# Designing a nanobody against Galdieria replication factor A protein 3

The target is replication factor A protein 3 from Galdieria.

Target sequence: MTTVSALPTEKAPFVNGSTIRQYVGKKVFIAGKVISLREGTLLVQTSDQQQLQIFGSRCTVGEGVPILCLVFVSPNGTATEIQTFPAGNNFDLNLYEEVSKFCNGPFASLF

Starting nanobody, numbered sequentially along the chain: EVQLVESGGGLVQAGGSLRLSCVASGITVRISDIAWYRQPPGNERDWVATIGPGHIFYADSVKGRFTVSRDNAKNTLYLQMNSLEPEDTATYYCWDIKRDIWGQGTLVTVSS

Co-folded model of the target and the binder:
């Protein structure tokens, strides 16, 4: 019996700007800082300092704020937003970057 | 209630063509991000193509052979599949990305 209250409950790898291209056509979690939001298109600076364009965003947080997103990966450094999760001002993007390397390294099968 | 219903699947010989339809209700396809996926027999689902407002993407394996389009008046997506090969055999689904809603699928069999 699946509970409806657990967040996030989606099983997807945690990636950065460098590894996201391996996941075209799949769902992933990615964190970064908001650069801009224009007409539903969100531009994010990822934990490894790359830029990601996210379509269909309903993100309401301001520029420079850390966010965690569940996205569907498209070619050419783009994605479509499925959901944005609160990250809080204390979210450590450097720590996230280390976690993303772990999830995509020798121990990836443990996740 | 949001529903996606695929149709147009069938048996076709290699080199042939088919056009699949995905009729949507409860959403407006003009402003939605919707993907085509396929599941070959006994395998995982593979992404085929995505269409959204102002953008279209294709998987490398189908680029140049498949074309996705929409008819906003009929609230319907199409997948035109040309130059079909046996490895294109699969159940084809449309998927509403943001709402995580799948159709029931339509089977395409490509014979040698």
């Amino acid at each position: 019996m699946t509970t409806v209250s657990a967040l996030p409950t989606e099983k997807a790898p945690f990636v950065n700007g460098s590894t996201i291209r391996q996941y075209v056509g799949k769902k992933v979690f990615i964190a970064g800082k908001v650069i801009s939001l224009r007409e539903g298109t969100l531009l994010v600076q990822t934990s490894d300092q790359q830029q990601l364009q996210i379509f269909g965003s309903r993100c309401t947080v301001g520029e420079g704020v850390p966010i965690l997103c569940l996205v569907f990966v498209s070619p050419n450094g783009t994605a479509t937003e499925i959901q944005t999760f609160p990250a809080g001002n204390n979210f450590d993007l450097n720590l996230y970057e280390e976690v993303s390397k772990f999830c995509n390294g020798p121990f990836a099968s443990l996740f | 209630e949001v529903q996606l219903v695929e149709s147009g699947g069938g048996l076709v010989q290699a080199g042939g063509s088919l056009r699949l339809s995905c009729v949507a209700s409860g959403i407006t396809v003009r402003i939605s991000d919707i993907a085509w996926y396929r599941q070959p027999p006994g395998n995982e689902r593979d992404w085929v193509a995505t269409i959204g407002p102002g953008h279209i993407f294709y998987a490398d394996s189908v680029k140049g052979r498949f074309t996705v389009s929409r008819d906003n008046a009929k609230n319907t997506l199409y997948l035109q599949m040309n130059s079909l090969e046996p490895e294109d055999t699969a159940t084809y689904y449309c998927w509403d990305i943001k709402r995580d809603i799948w159709g029931q699928g339509t089977l395409v069999t490509v014979s040698s």

All structures and binding outcomes here are computed predictions, not measurements.

## 1. Candidate F57P

Does the nanobody bind the target better with F57P in CDR2?

Result: No, predicted binding is worse. Binder F57 rests against target F55, S74 and P75, whereas proline cannot be placed reliably. Losing the ring or constraining the backbone may be responsible. The starting design remains the template, meaning the best design so far.

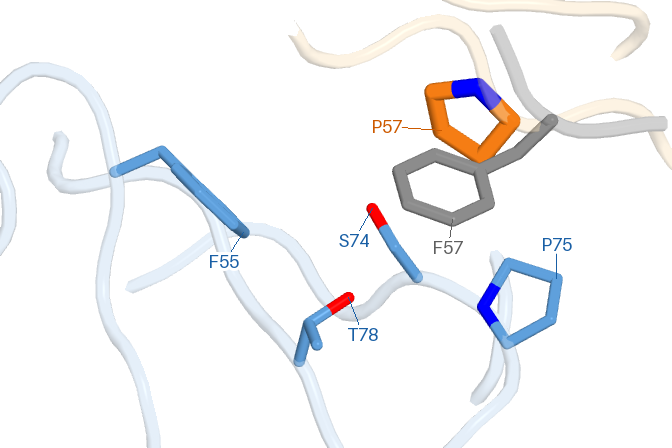
F57P near target F55, S74 and P75, with the old side chain gray, the new one orange and target residues blue. Only one of the repeated predictions is pictured each time, with dashes for its possible hydrogen bonds; only those that persist from model to model count as bonds in the text.

## 2. Candidate W95E

Does W95E in CDR3 weaken or strengthen the binder's grip?

Result: It strengthens the predicted grip. Tryptophan lies against target K27 and F72; glutamate instead forms a salt bridge with K27, a charge pairing that probably drives the gain. The pose shifts, and the backbone of binder I97 also hydrogen-bonds to that lysine. Binder Y37 loses its hydrogen bond to the target G25 backbone, and binder K98 its salt bridge to target E81. W95E enters the template.

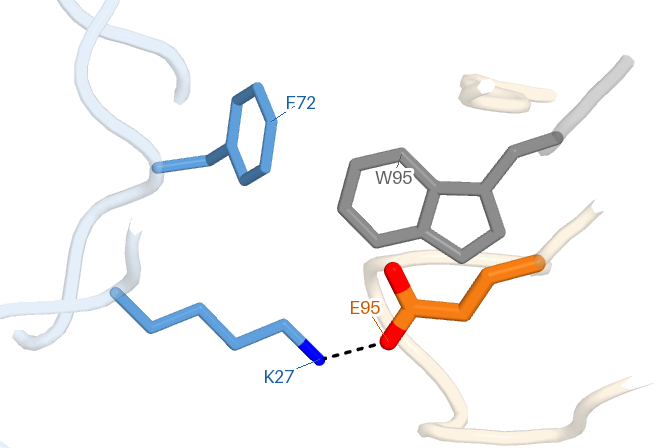
W95E beside target K27 and F72.

## 3. Candidate D33S

Does D33S in CDR1 make this a weaker binder?

Result: Yes, it is predicted to be weaker. Aspartate sits against target T80, which the shorter serine hardly reaches. Binder K98 also comes near target R58, so both lost packing and repulsion between positive charges may contribute. The template keeps D33.

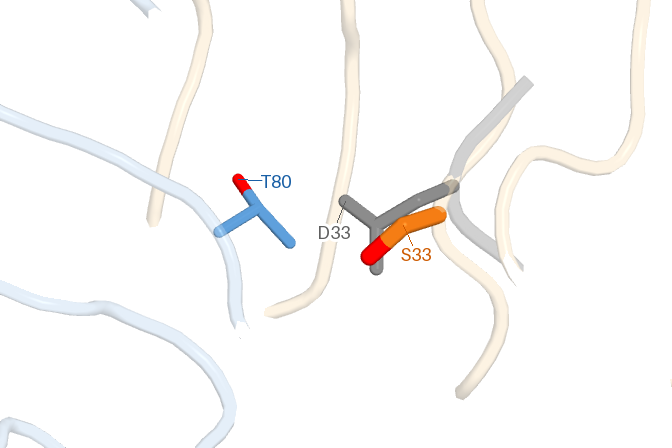
D33S beside target T80.

## 4. Candidate F57I

Would you expect F57I in CDR2 to loosen the binder's hold?

Result: Yes, the modelled hold loosens. Isoleucine preserves the contacts with target S74 and P75 but misses target F55. Giving up this aromatic contact with nothing in return is the likely cost. The template is unchanged.

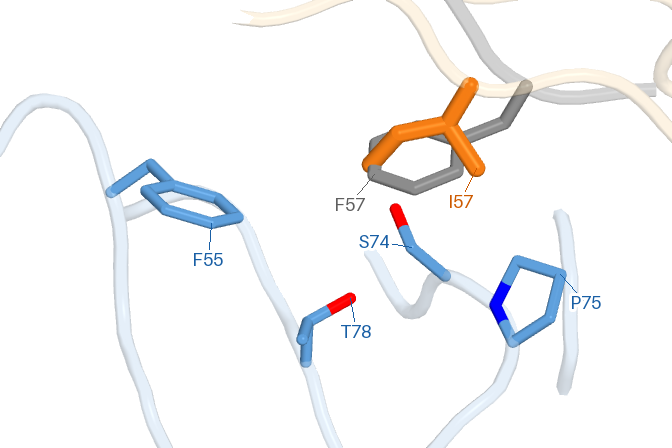
F57I beside target F55, S74 and P75.

## 5. Candidate T50L

What happens to binding when CDR2 carries T50L?

Result: Binding is predicted to improve. Threonine only grazes target F72, while leucine settles against both F72 and T80, plausibly filling space over these strands with its longer nonpolar side chain.

As the pose shifts, binder I97 reaches target I82 and binder K98 hydrogen-bonds to the target E81 backbone. Binder Y37 leaves target F72, and the I97 backbone loses its bond to target K27. T50L joins W95E in the template.

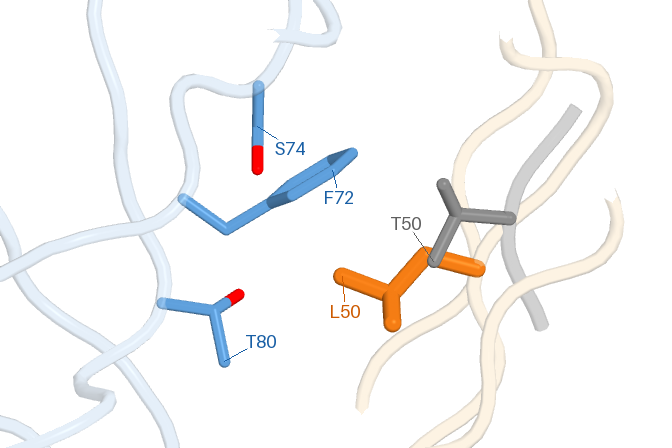
T50L beside target F72, S74 and T80.

## 6. Candidate I97L

Is the CDR3 mutation I97L expected to keep, gain or lose binding?

Result: It is expected to keep about the same binding. Both isomers contact target F72, T80 and I82, suggesting that this patch tolerates different branching at the same size. Binder W47 loses contact with target V24 at no evident cost. The template retains I97.

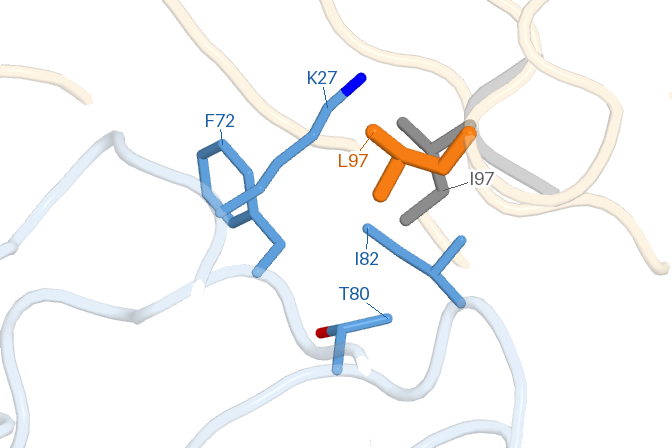
I97L beside target F72, T80 and I82.

## 7. Candidate E95Q

Does the nanobody bind better with E95Q in CDR3?

Result: No, predicted binding is far worse. Glutamine is close to glutamate in size but neutral, and the salt bridge to target K27 dwindles to a glancing contact. This comparison points to the negative charge as the valuable feature. E95 stays.

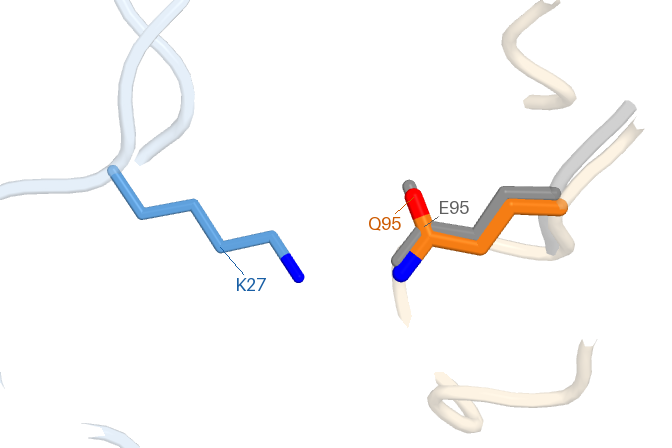
E95Q beside target K27.

## 8. Candidate D33K, L50Y, E95N, D100S

Do D33K in CDR1, L50Y in CDR2, and E95N and D100S in CDR3 together weaken or strengthen the grip?

Result: They greatly weaken the predicted grip. Both salt bridges to target K27 disappear: binder N95 has no stable partner, and S100 offers only hydrogen bonds to target E10 and K27. Binder Y50 keeps leucine's contacts, while K33 stays against target T80 and bonds to the backbone of target G56 and E81.

In the shifted pose, binder K98 loses those same backbone bonds, and I97 leaves target T80. Removing the charge at binder position 95 is a likely contributor, given candidate 7, but the effects cannot be separated. The template stands.

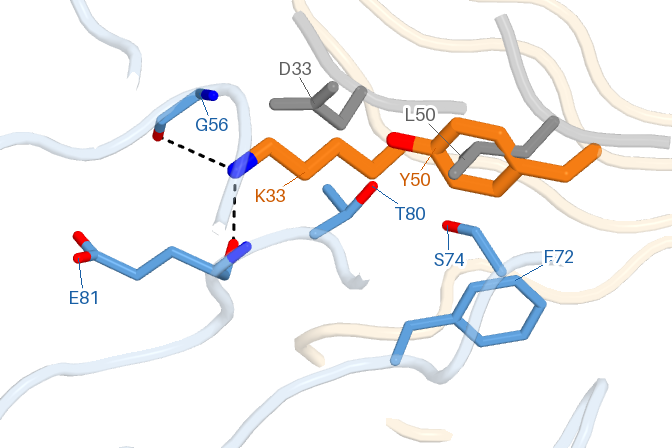
D33K and L50Y near target G56, F72, T80 and E81.

## 9. Candidate E95K

Does E95K in CDR3 make this a weaker binder?

Result: Yes, it is predicted to be much weaker. A positive charge now faces target K27, presumably turning the salt bridge's attraction into repulsion. Binder L50 loses target T80, and binder I97 loses target I82. A restored bond from binder Y37 to the target G25 backbone does not compensate, and the template keeps E95.

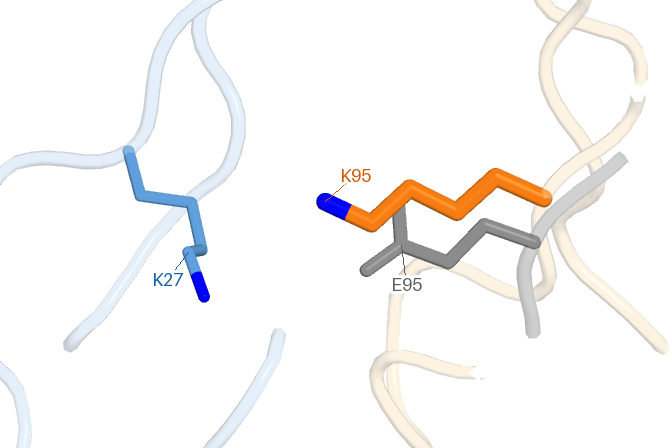
E95K beside target K27.

## 10. Candidate F57I, Y58N, I97V, D100N

Would you expect F57I and Y58N in CDR2, with I97V and D100N in CDR3, to loosen the hold?

Result: Yes, the modelled hold loosens sharply. F57I, already unfavorable alone, again gives up target F55. The smaller binder V97 keeps target I82 and gains a backbone bond to K27, but loses F72 and T80. Binder N100 forfeits the salt bridge to target K27, while position 58 only brushes target P75 before and after. Several losses probably add up, and no mutation is kept.

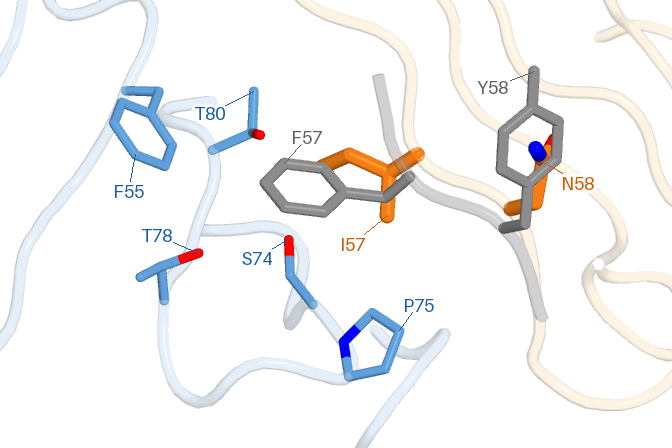
F57I and Y58N near target F55, S74 and P75.

## 11. Candidate K98P

What happens to binding when CDR3 carries K98P?

Result: Predicted binding deteriorates severely. Lysine hydrogen-bonds to the backbone of target G56 and E81, whereas proline merely skims target R58, E81 and I82. Proline cannot donate hydrogen bonds and may also distort the loop; binder L50 and I97 both lose target T80. K98 stays in the template.

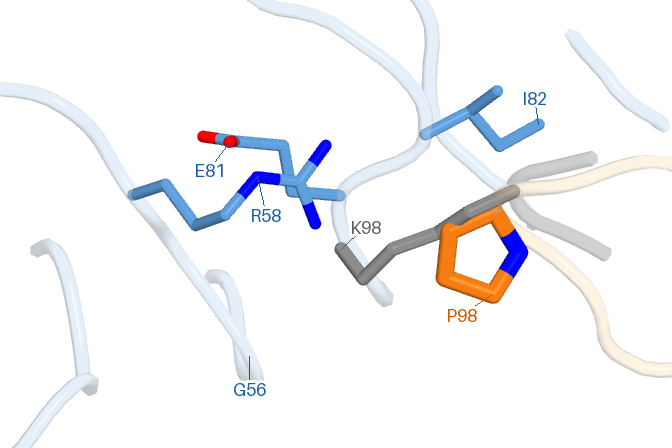
K98P near target G56, R58, E81 and I82.

## 12. Candidate I97W

Is I97W in CDR3 expected to keep, gain or lose binding?

Result: It is expected to lose a great deal. Isoleucine fits against target F72, T80 and I82, and tryptophan may be too bulky for that space. Its placement is uncertain, so contacts cannot confirm this explanation. The template is unchanged.

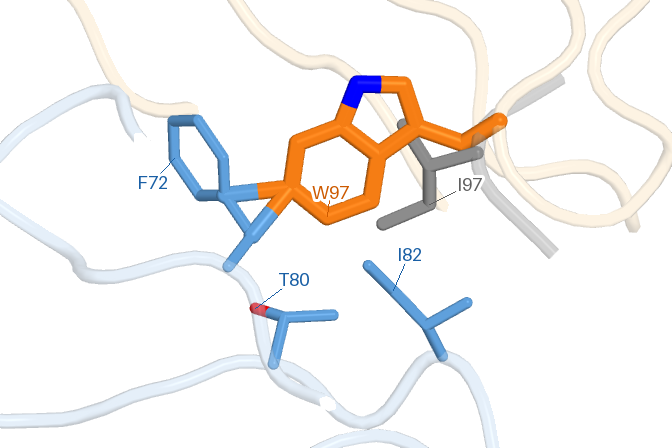
I97W near target F72, T80 and I82.

## 13. Candidate S32A, G54R, H55N, F57D

Does the nanobody bind better with S32A in CDR1 and G54R, H55N and F57D in CDR2?

Result: Yes, predicted binding is better. Where glycine has no lasting contact, binder R54 reaches target E39 with a salt bridge and a hydrogen bond to its backbone. Binder N55 keeps histidine's contact with target F55 and adds a hydrogen bond to T80. Binder D57 loses target F55 but stays against S74 and P75, now hydrogen-bonding to S74. Binder position 32 has no steady partner either way.

Elsewhere, binder D100 gives up its salt bridge to target K27 and lies against target A6 and L7, bonding to the L7 backbone. The new polar contacts plausibly outweigh the losses, though no single mutation can take the credit. All four enter the template.

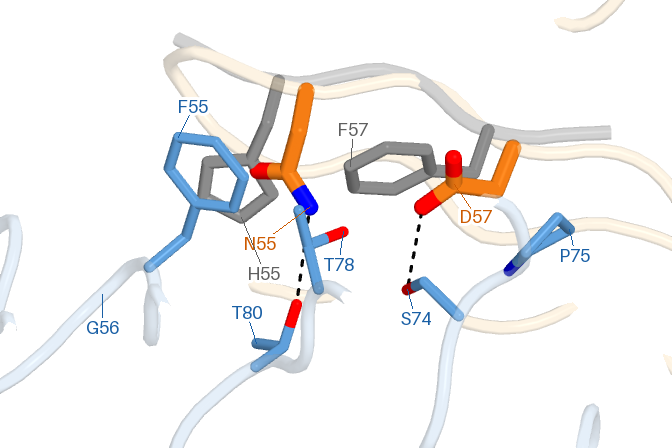
F57D and H55N near target F55, S74, P75 and T80.

## 14. Candidate D33N, I97Y, K98R, D100N

Do D33N in CDR1 and I97Y, K98R and D100N in CDR3 weaken or strengthen the grip?

Result: They weaken the computed grip drastically. Binder N33 loses target T80, and binder Y97 loses target F72. Binder R98 drops the backbone bonds to target G56 and E81 and presses against the positive target R58. Binder N100 leaves target A6 and L7, and D57 no longer packs against target S74. Any of these losses could contribute. The template stands.

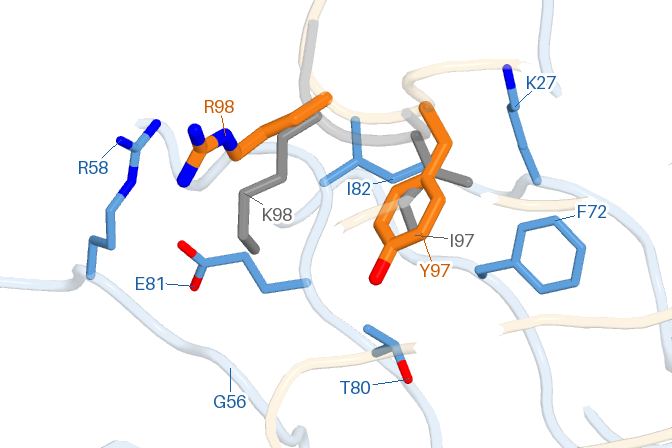
K98R and I97Y near target G56, R58, F72, E81 and I82.

## 15. Candidate E95D, I97L, R99Q, D100E

Do E95D, I97L, R99Q and D100E, all in CDR3, make this a weaker binder?

Result: Yes, it is predicted to be weaker. Binder D95 keeps the charge but loses the salt bridge to target K27, probably because it is too short. Binder L97 misses target I82, and E100 retains only faint contact around target A6 and L7. R99Q removes a positive charge near target R58, but binder K98 moves against that arginine instead. Individual costs remain unresolved, and none of the four is kept.

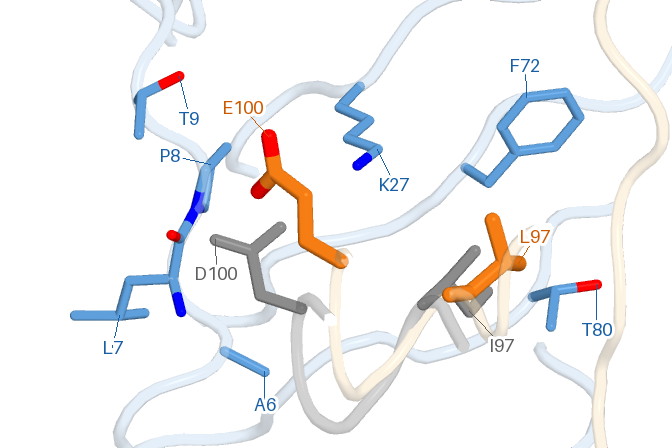
I97L and D100E near target A6, L7, K27, F72 and T80.

## 16. Candidate K98R

Would you expect K98R alone in CDR3 to loosen the hold?

Result: Yes, the predicted hold loosens. Arginine keeps the backbone bonds to target G56 and E81, but loses I82 and approaches target R58, where repulsion is likely. Binder N55 also loses its bond to target T80, although D100 regains its salt bridge to target K27. The template keeps lysine.

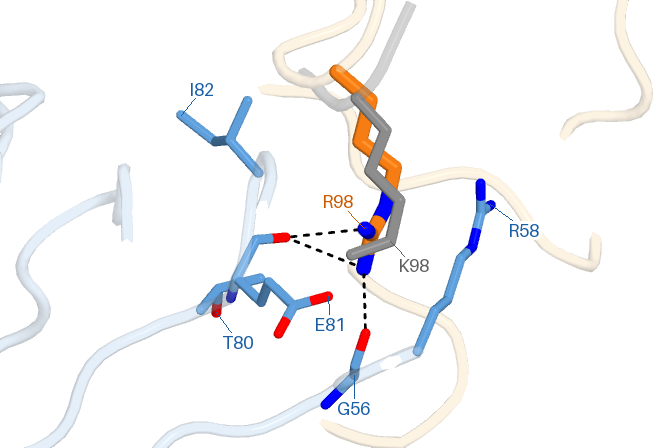
K98R near target G56, R58, E81 and I82.

## What this target wants from a binder

The best design is candidate 13, carrying S32A, T50L, G54R, H55N, F57D and W95E. It is predicted to bind far better than the start, with a confidently modelled interface.

Final sequence: EVQLVESGGGLVQAGGSLRLSCVASGITVRIADIAWYRQPPGNERDWVALIGPRNIDYADSVKGRFTVSRDNAKNTLYLQMNSLEPEDTATYYCEDIKRDIWGQGTLVTVSS

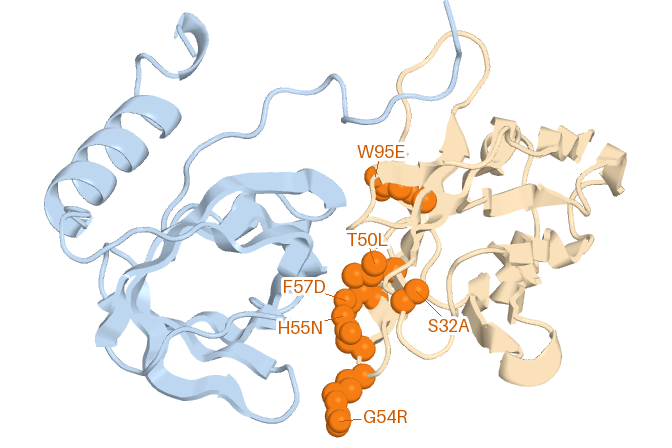
The final complex, with the target pale blue, the binder pale orange and side chains that differ from the start as orange spheres.

The predictions favor medium-sized aliphatic side chains over the target's F72, T80 and I82: leucine at binder position 50 and isoleucine or leucine at 97. Alongside them, binder D33 rests on target T80, and framework W47 covers target V24, G25, F72 and P75.

Around this patch, they favor glutamate at binder position 95 to pair with target K27, and lysine at 98 to bond with the backbone of target G56 and E81. Binder R54, N55 and D57 add polar links to target E39, T80 and S74, but are supported only as a group, together with A32.

In the binder, the predictions argue against neutral or positive residues at 95, tryptophan at 97, proline or arginine at 98, serine at 33, and replacing the ring at 57 without gaining new contacts.